The target is the polymerase nucleotidyl transferase domain-containing protein from Archaeoglobaceae, possibly one domain of it: MRVEAERVVEELSRKLKEEFESRIDLVILFGSYARDEMNEESDMDVLVVGDVTLSEVIDVTYPLSLKYGIYISPIVMSREHFEMLRAEETGFIKNVLSEGVTVYARV
The binder is a nanobody, numbered here sequentially along its chain, and its starting sequence is: QVQLVESGGGLVQAGGSLRLSCGASGTPLEPISTGWYRQASGKQRELVASIYDGDIKVYADSVKGRFTISRDNAKNTVYLQMNSLKPEDTAVYYCKARYLNDDGARSYWGQGTQVTVSS

Here is the predicted structure of the unmutated complex.
Amino acid sequence: MRVEAERVVEELSRKLKEEFESRIDLVILFGSYARDEMNEESDMDVLVVGDVTLSEVIDVTYPLSLKYGIYISPIVMSREHFEMLRAEETGFIKNVLSEGVTVYARV
Amino acid sequence: QVQLVESGGGLVQAGGSLRLSCGASGTPLEPISTGWYRQASGKQRELVASIYDGDIKVYADSVKGRFTISRDNAKNTVYLQMNSLKPEDTAVYYCKARYLNDDGARSYWGQGTQVTVSS
């Protein structure tokens, strides 16, 4: 399970970068993956921050979900929305930033 | 505490139609996604269709053009309209909903409803 999950993460990060390049600012895995609690029934939760739509991101994540049998559950937001939520220290963003595993960040 | 109840399964002849319903209770929250999965005897469970916030919909290739996922937020219900049914669509159909809270996302599953398509 963990080896397969790490393969999913590597390919997901690469495909998101290939498809969207500079349109993506940040990709963070959170939830059970980040807590090292994944099992065969777990989904892979991912936050994608950038100038992309949920539909565009799903076009990348869905084929990977089929290939690996691990459902990837994306949350997508703009940089502006992310920074607003971070400045407000909302519970969700605070948790993602404290526990999440950053797999891609544009400097 | 979230409970999902599927309904609408049954026996139908090939070429027929069924409409599955997944009702959610036990939370005031709306899910970030709701999906239908199916498991045929002796096979692994597979995604059939999902609906996300903003009415974004995803379908397995095997059902595109025949199945339609939709939702009625006022009733906290997600539907799967299944047209042009084939014997290979025979399976137990499960509803799964995912909710976002402060400690991440949680999935809840229904108990399943049997769909049997006779030739």
């Amino acid at each position: 399970m963990r080896v397969e999950a790490e393969r999913v993460v590597e390919e997901l990060s690469r495909k998101l970068k290939e498809e969207f390049e500079s349109r993506i600012d940040l990709v963070i895995l959170f939830g059970s993956y980040a807590r090292d609690e994944m099992n065969e029934e777990s989904d892979m939760d991912v936050l994608v921050v950038g100038d992309v739509t949920l539909s565009e991101v799903i076009d990348v994540t869905y084929p990977l979900s089929l290939k690996y049998g691990i459902y990837i559950s994306p949350i997508v937001m703009s940089r502006e929305h992310f920074e607003m939520l971070r400045a407000e220290e909302t519970g969700f963003i605070k948790n993602v930033l404290s526990e999440g595993v950053t797999v891609y960040a544009r400097v | 505490q979230v409970q999902l109840v599927e309904s609408g399964g049954g026996l139908v002849q090939a070429g027929g139609s069924l409409r599955l319903s997944c009702g959610a209770s036990g939370t005031p929250l709306e899910p970030i996604s709701t999906g239908w999965y199916r498991q045929a005897s002796g096979k692994q469970r597979e995604l059939v269709a999902s609906i996300y916030d903003g009415d974004i919909k995803v379908y397995a290739d095997s059902v595109k053009g025949r199945f339609t996922i939709s939702r009625d937020n006022a009733k906290n219900t997600v539907y799967l309209q299944m047209n042009s049914l084939k014997p290979e669509d025979t399976a137990v159909y499960y509803c799964k909903a995912r909710y976002l809270n402060d400690d991440g996302a949680r999935s809840y599953w229904g108990q399943g409803t049997q769909v049997t398509v006779s030739s």
Both the structures of the complexes and the verdicts on binding discussed here come out of computation; nobody has measured them at the bench.

What happens if, in the parent sequence, we make two substitutions at once, p.Ile56Thr in CDR2 and p.Leu100Phe in CDR3? This double mutant is a poorer predicted binder, so the parent sequence stays as it is. In the parent, Ile56 lies against Leu54 and Ser55 of the target, while Leu100 rests on the target's Ile75 and Phe92. For the mutant, the model settles on no reliable placement of either new side chain, so we cannot read off what replaces those contacts. Threonine is more polar than isoleucine and probably suits a greasy contact less well, but with both positions changed together, neither can be blamed alone.

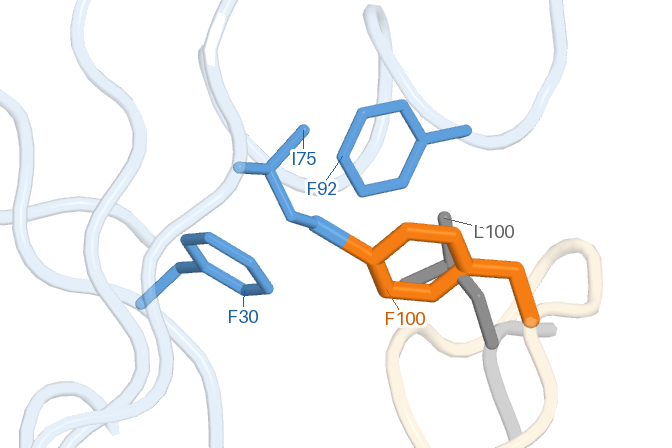
Close-up of p.Leu100Phe, with the old side chain in gray, the new one in orange and the target's Phe30, Ile75 and Phe92 in blue. In every panel, a dashed line is a polar contact in that particular model; the text goes by what most predictions agree on, which may be fewer bonds.

Now take a single change in CDR2, p.Lys57Arg. Does swapping one positively charged side chain for another matter here? The substitution is predicted to be neutral, and the parent sequence is kept. Lys57 has no lasting contact with the target, and neither does Arg57. The model does lose a hydrogen bond from the backbone of the binder's Asp103 to the target's Arg35, but the ranking hardly registers it. A likely reading is that a side chain that touches nothing, replaced by one of the same charge, has little to change.

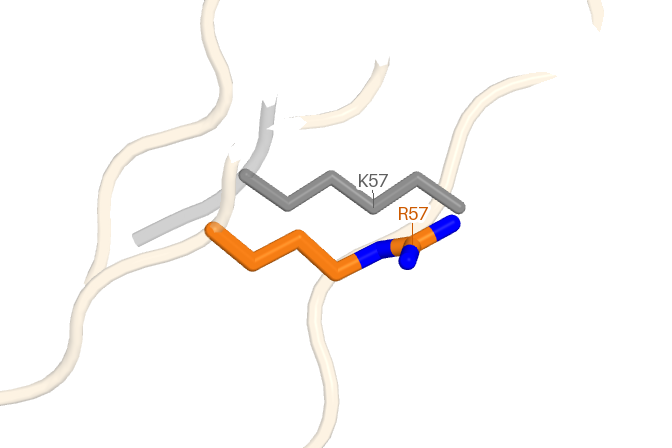
Close-up of p.Lys57Arg, where no target residue is close enough to be drawn.

What about a bolder change nearby in CDR2, p.Gly54Glu, which puts a negatively charged side chain where there was none? This mutant, too, ranks about level with the parent sequence, which therefore stands. Neither Gly54 nor Glu54 makes a steady contact with the target. Elsewhere the model shuffles a little: the binder's Ile32 now meets the target's Ile75 and Leu47 meets Tyr71, while the Asp103 backbone hydrogen bond to Arg35 is again absent. These small gains and losses come with no visible net effect. The new charge presumably sits too far from the target to matter much.

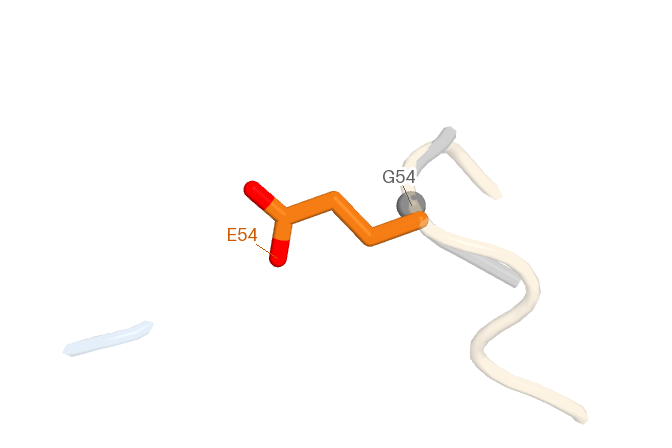
Close-up of p.Gly54Glu, where no target residue is close enough to be drawn.

Moving to CDR1, can position 33 take a long, charged side chain, as in p.Ser33Arg? The substitution is predicted to be deleterious, and we go back to the parent sequence. Ser33 only grazes the target's Tyr71, so there is little contact to lose. For Arg33 the model gives no placement we can trust. Arginine is far larger than serine, and the simplest inference is that this spot, close to the target surface, has trouble accommodating the bulk.

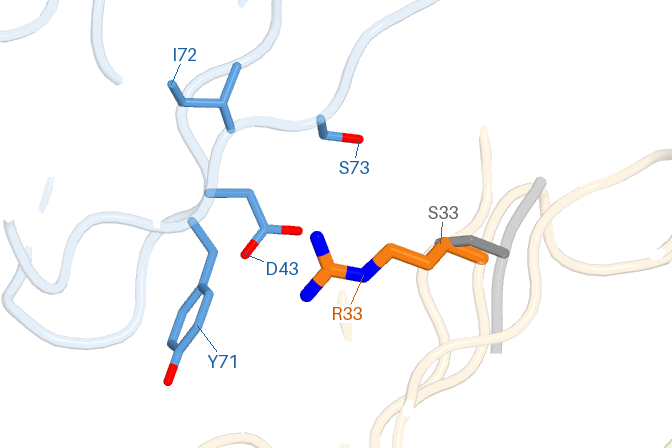
Close-up of p.Ser33Arg, with the target's Asp43, Tyr71, Ile72 and Ser73 drawn.

Suppose we pair a substitution in CDR1, p.Leu29Ser, with one in CDR3, p.Ala105Pro. How does the double mutant compare? It is predicted to bind far better, and it becomes the new parent sequence, carrying both changes. Position 29 has no steady contact with the target before or after. Position 105 is different: Ala105 merely brushes Phe30 and Asp45, whereas Pro105 lies against the target's Phe30, Ile75 and Phe92. Around it, Leu47 gains contact with Tyr71, Ile56 with Ile58, and the backbone of Asp102 now hydrogen-bonds to the backbone of Phe92. In exchange, Asp102 leaves Gly91 and Asp103 gives up its bond to Arg35. Proline offers more nonpolar surface than alanine, which plausibly suits this greasy patch. Still, the two substitutions arrive together, so the gain cannot be assigned to either with certainty.

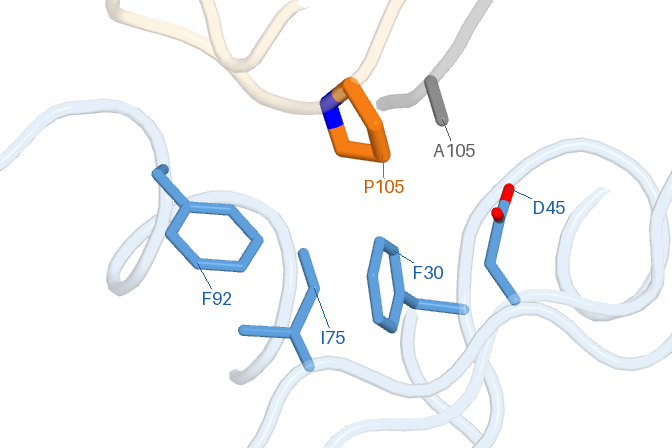
Close-up of p.Ala105Pro, with the target's Phe30, Asp45, Ile75 and Phe92 drawn.

With that parent in hand, what do p.Tyr59His, at the end of CDR2, and p.Gly104Tyr, in CDR3, do together? The mutant ranks lower, and neither substitution is carried forward. In the parent, the backbone of Tyr59 hydrogen-bonds to the target's Tyr62; His59 only skims that residue. Position 104 lightly touches Phe92 whether it is glycine or tyrosine, so the added ring finds no firm partner. Meanwhile Leu100 picks up Ile75 just as Pro105 lets go of it. The contacts do not show clearly which of these shifts matters, or which substitution is responsible.

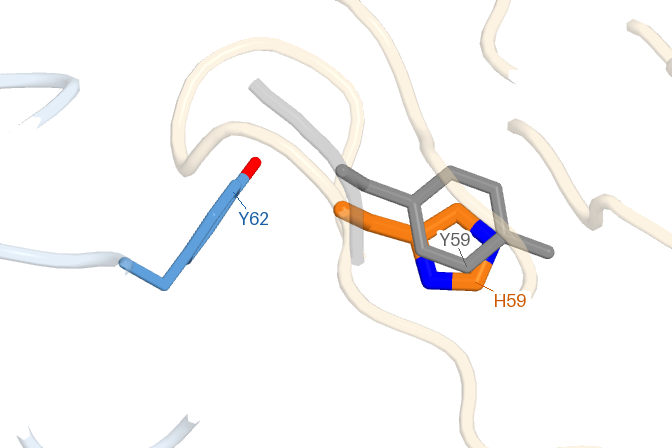
Close-up of p.Tyr59His, with the target's Tyr62 drawn.

Leu100 in CDR3 can also be tested alone. Is p.Leu100Val, only slightly smaller and just as nonpolar, an acceptable stand-in? No: this mutant is predicted to bind much worse, and leucine stays. Leu100 rests on the target's Phe92, but Val100 loses that contact and only grazes Ile75. Ile56 also loses its hold on Ile58, while Ser107 gains a hydrogen bond to Asp43 that does not rescue the ranking. Valine's side chain is shorter, so it probably fills the space beside Phe92 less well.

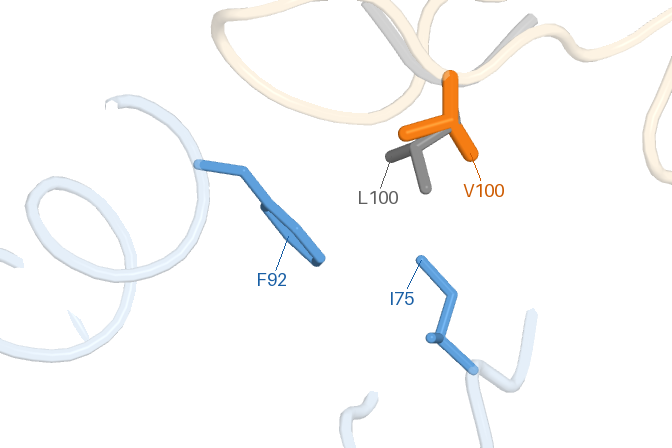
Close-up of p.Leu100Val, with the target's Ile75 and Phe92 drawn.

Still in CDR3, what if the positive charge at position 98 gives way to an aromatic ring, p.Arg98Phe, alongside p.Ser107Asn? The pair is predicted to be strongly deleterious, and the parent sequence is unchanged. Arg98 lies along the target's Asp43 and forms salt bridges with Asp43 and Asp45, while Ser107 just touches Asp43. The model finds no dependable position for either replacement. Phenylalanine carries no charge and cannot answer the two aspartates, which is a reasonable explanation, though the asparagine may contribute as well.

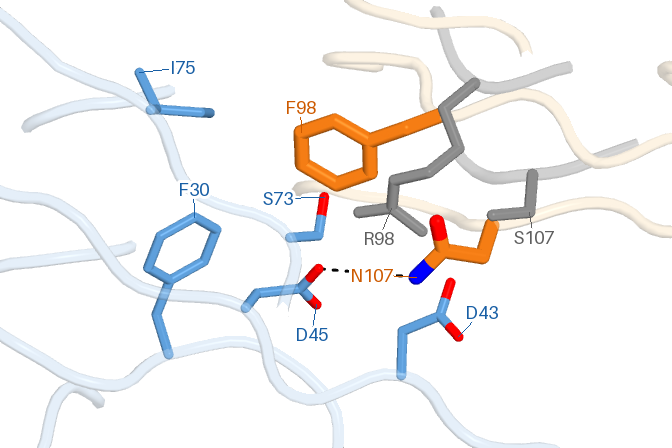
Close-up of p.Arg98Phe and p.Ser107Asn, with the target's Phe30, Asp43, Asp45, Ser73 and Ile75 drawn.

Could position 56 in CDR2 hold a large ring while position 98 becomes aliphatic, as in p.Ile56Tyr with p.Arg98Ile? This mutant is a much poorer predicted binder, and both substitutions are dropped. In the parent, Ile56 sits against Leu54, Ser55 and Ile58 of the target, and Arg98 keeps its salt bridges to Asp43 and Asp45. Neither new side chain is placed reliably. Isoleucine at 98, like phenylalanine, lacks the charge those aspartates can pair with. That probably hurts, but the tyrosine at 56 may hurt too, and this pair cannot separate them.

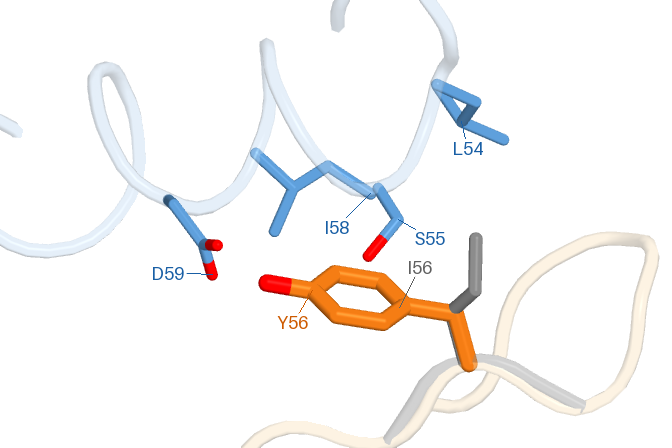
Close-up of p.Ile56Tyr laid onto the pose of the earlier design, with the target's Leu54, Ser55, Ile58 and Asp59 drawn.

What does reversing a charge near the end of CDR3 do, with p.Arg106Glu? It is predicted to be beneficial, and the parent sequence now carries Glu106. Yet neither Arg106 nor Glu106 has a steady contact with the target, and no other contact is seen to change. The modelled interface simply does not explain this improvement, and it is better to say so than to invent a partner for the glutamate.

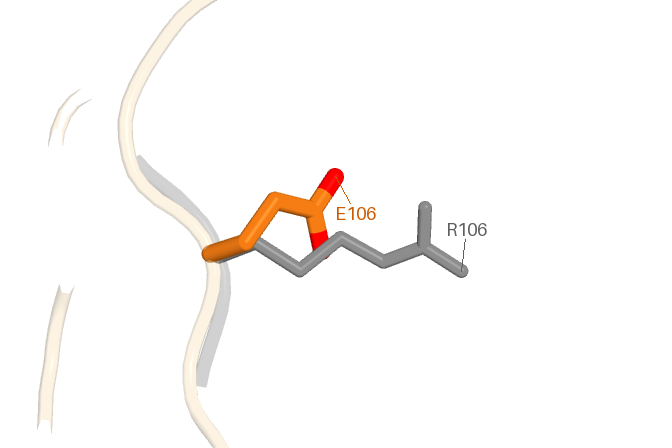
Close-up of p.Arg106Glu, where no target residue is close enough to be drawn.

Consider two conservative swaps made together, p.Ile56Leu in CDR2 and p.Arg98Lys in CDR3. Does keeping the chemical character keep the binding? The mutant is predicted to bind worse, and isoleucine and arginine are retained. The contacts look almost untouched: Leu56 still meets Leu54, Ser55 and Ile58, and Lys98 keeps its salt bridges to Asp43 and Asp45 and even adds a hydrogen bond to Ser73. So the contact picture does not account for the drop, and the pairing hides which swap causes it.

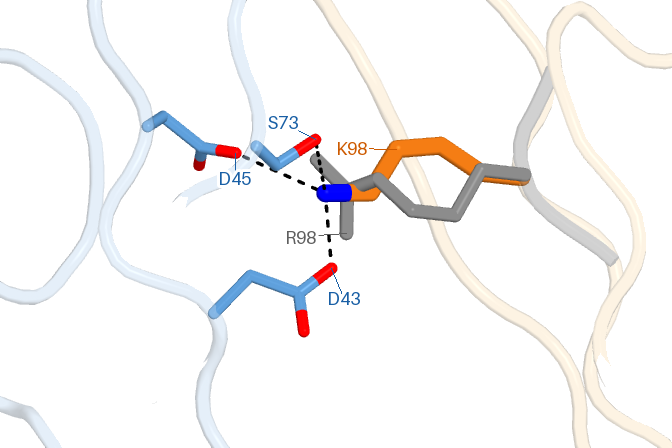
Close-up of p.Arg98Lys, with the target's Asp43, Asp45 and Ser73 drawn.

Position 56 can be asked about by itself. What does p.Ile56Phe do? It ranks far lower, so the parent keeps Ile56. Phe56 still lies against the target's Ser55 and Ile58, but contact with Leu54 is gone, and in CDR3 Arg98 no longer lies along Asp43. Because this substitution stands alone, the loss belongs to it. The inference is that the bulkier, flat ring fits this site less well than isoleucine's compact branched chain.

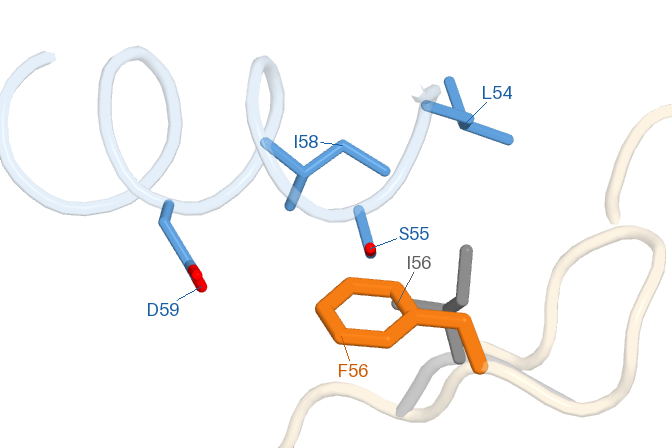
Close-up of p.Ile56Phe, with the target's Leu54, Ser55, Ile58 and Asp59 drawn.

And if a CDR2 side chain that touches the target is trimmed, as in p.Val58Ala? This mutant is a better predicted binder, and Ala58 joins the parent sequence. Val58 lies against the target's Tyr62; Ala58 still does, and its backbone now hydrogen-bonds to Tyr62 as well. Ser50 adds hydrogen bonds to the same tyrosine from both backbone and side chain, and Leu47 reaches Leu66. The backbone bonds from Tyr59 and Ala60 to Tyr62 disappear, as does Ile56's contact with Ile58. Alanine is smaller, which may let the binder settle closer to Tyr62. Notice that losing the Tyr59 bond is no bar to improvement here, so its loss alongside p.Tyr59His is a weak explanation for that earlier result.

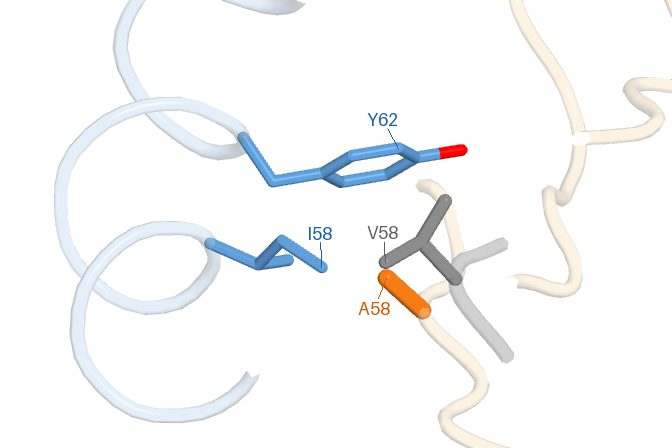
Close-up of p.Val58Ala, with the target's Ile58 and Tyr62 drawn.

How much rests on the aromatic residue at position 52 of CDR2? Try p.Tyr52Ser. It is predicted to be severely deleterious, and tyrosine remains. Tyr52 lies against the target's Ile58 and hydrogen-bonds to Tyr71, whereas Ser52 has no placement the model can stand behind. Serine keeps a hydroxyl but loses the ring, so the missing nonpolar surface is the likely cost.

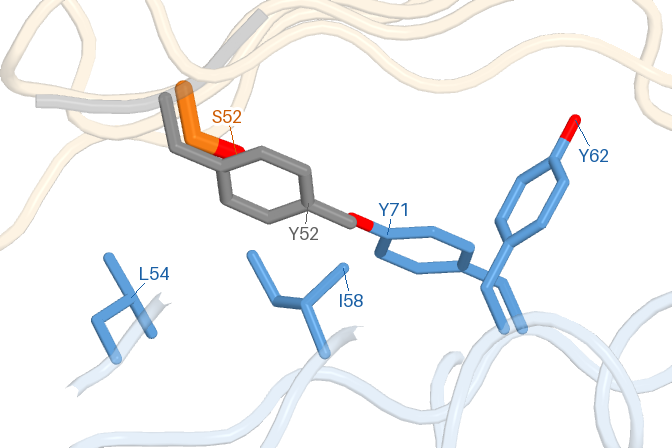
Close-up of p.Tyr52Ser, with the target's Leu54, Ile58, Tyr62 and Tyr71 drawn.

In CDR3, does the side chain of Asp102 do any work? With p.Asp102Gly it is removed altogether. The substitution is predicted to be neutral, and the parent sequence keeps its aspartate. The contact here is between the backbone of residue 102 and the backbone of the target's Phe92, and Gly102 preserves it. Arg98 also comes to rest on Tyr71, without a noticeable benefit. The side chain seems to be dispensable.

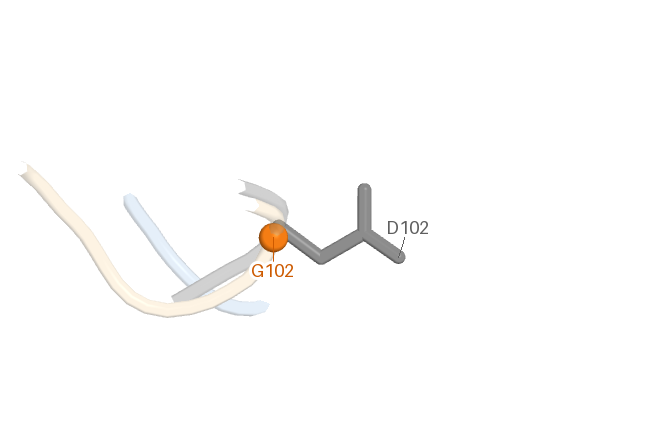
Close-up of p.Asp102Gly, where no target residue is close enough to be drawn.

What if position 52 becomes acidic and position 102 nonpolar, p.Tyr52Glu with p.Asp102Met? The mutant is predicted to bind far worse, and neither substitution is kept. On paper, much survives: Glu52 still touches Ile58 and hydrogen-bonds to Tyr71, and Met102 keeps the backbone bond to Phe92. What goes is Ser50's set of contacts with Tyr62, including its hydrogen bonds. Glutamate, like serine, lacks an aromatic ring, which may be part of the trouble, but the methionine cannot be cleared.

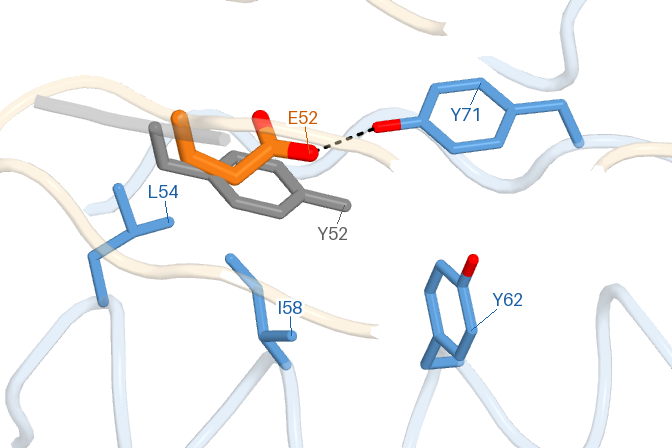
Close-up of p.Tyr52Glu, with the target's Leu54, Ile58, Tyr62 and Tyr71 drawn.

So which sequence ranks highest overall? It is the parent that now carries p.Leu29Ser, p.Ala105Pro, p.Arg106Glu and p.Val58Ala, and it is predicted to bind far better than the starting design: QVQLVESGGGLVQAGGSLRLSCGASGTPSEPISTGWYRQASGKQRELVASIYDGDIKAYADSVKGRFTISRDNAKNTVYLQMNSLKPEDTAVYYCKARYLNDDGPESYWGQGTQVTVSS

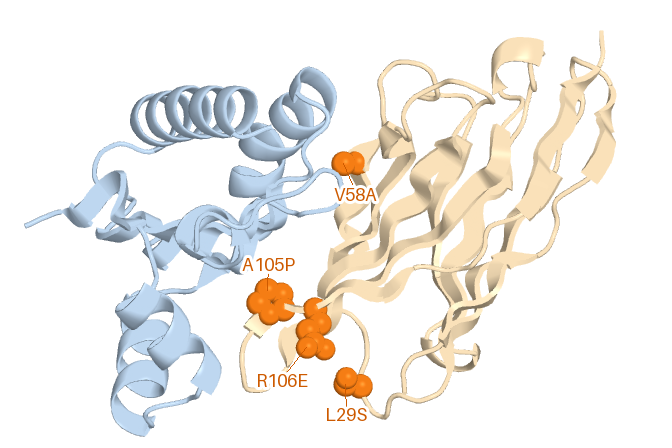
The whole final complex, with the target in pale blue, the binder in pale orange and the side chains that differ from the start shown as orange spheres.

What, then, does this target want from a binder? The predictions favor a positive charge facing the target's Asp43 and Asp45. Arg98 fills that role, with Lys96 also bridging to Asp43. Uncharged replacements at 98 rank far lower, though always in company with another change, and even lysine appears only in a pair that ranks lower.

Against the target's Leu54 and Ser55, they favor isoleucine at 56. Phenylalanine alone is strongly unfavorable, and threonine, tyrosine and leucine all occur in pairs that lose ground. Beside it, position 52 wants tyrosine, which offers both a ring for Ile58 and a hydrogen bond to Tyr71; avoid serine, and be wary of glutamate.

Around Tyr62, a small residue at 58 is preferred, with Ser50 and Leu47 close by. Near Phe92, keep leucine at 100 rather than the shorter valine; phenylalanine there is unresolved. Proline at 105 adds nonpolar contact with Phe30 and Phe92 and looks promising, though it was never separated from the change at 29. At 102 the backbone does the work, and glycine is tolerated.

Avoid arginine at 33. Positions 54 and 57 seem indifferent to the changes tried, but Glu106 is a reminder that a residue without visible contacts can still shift a prediction.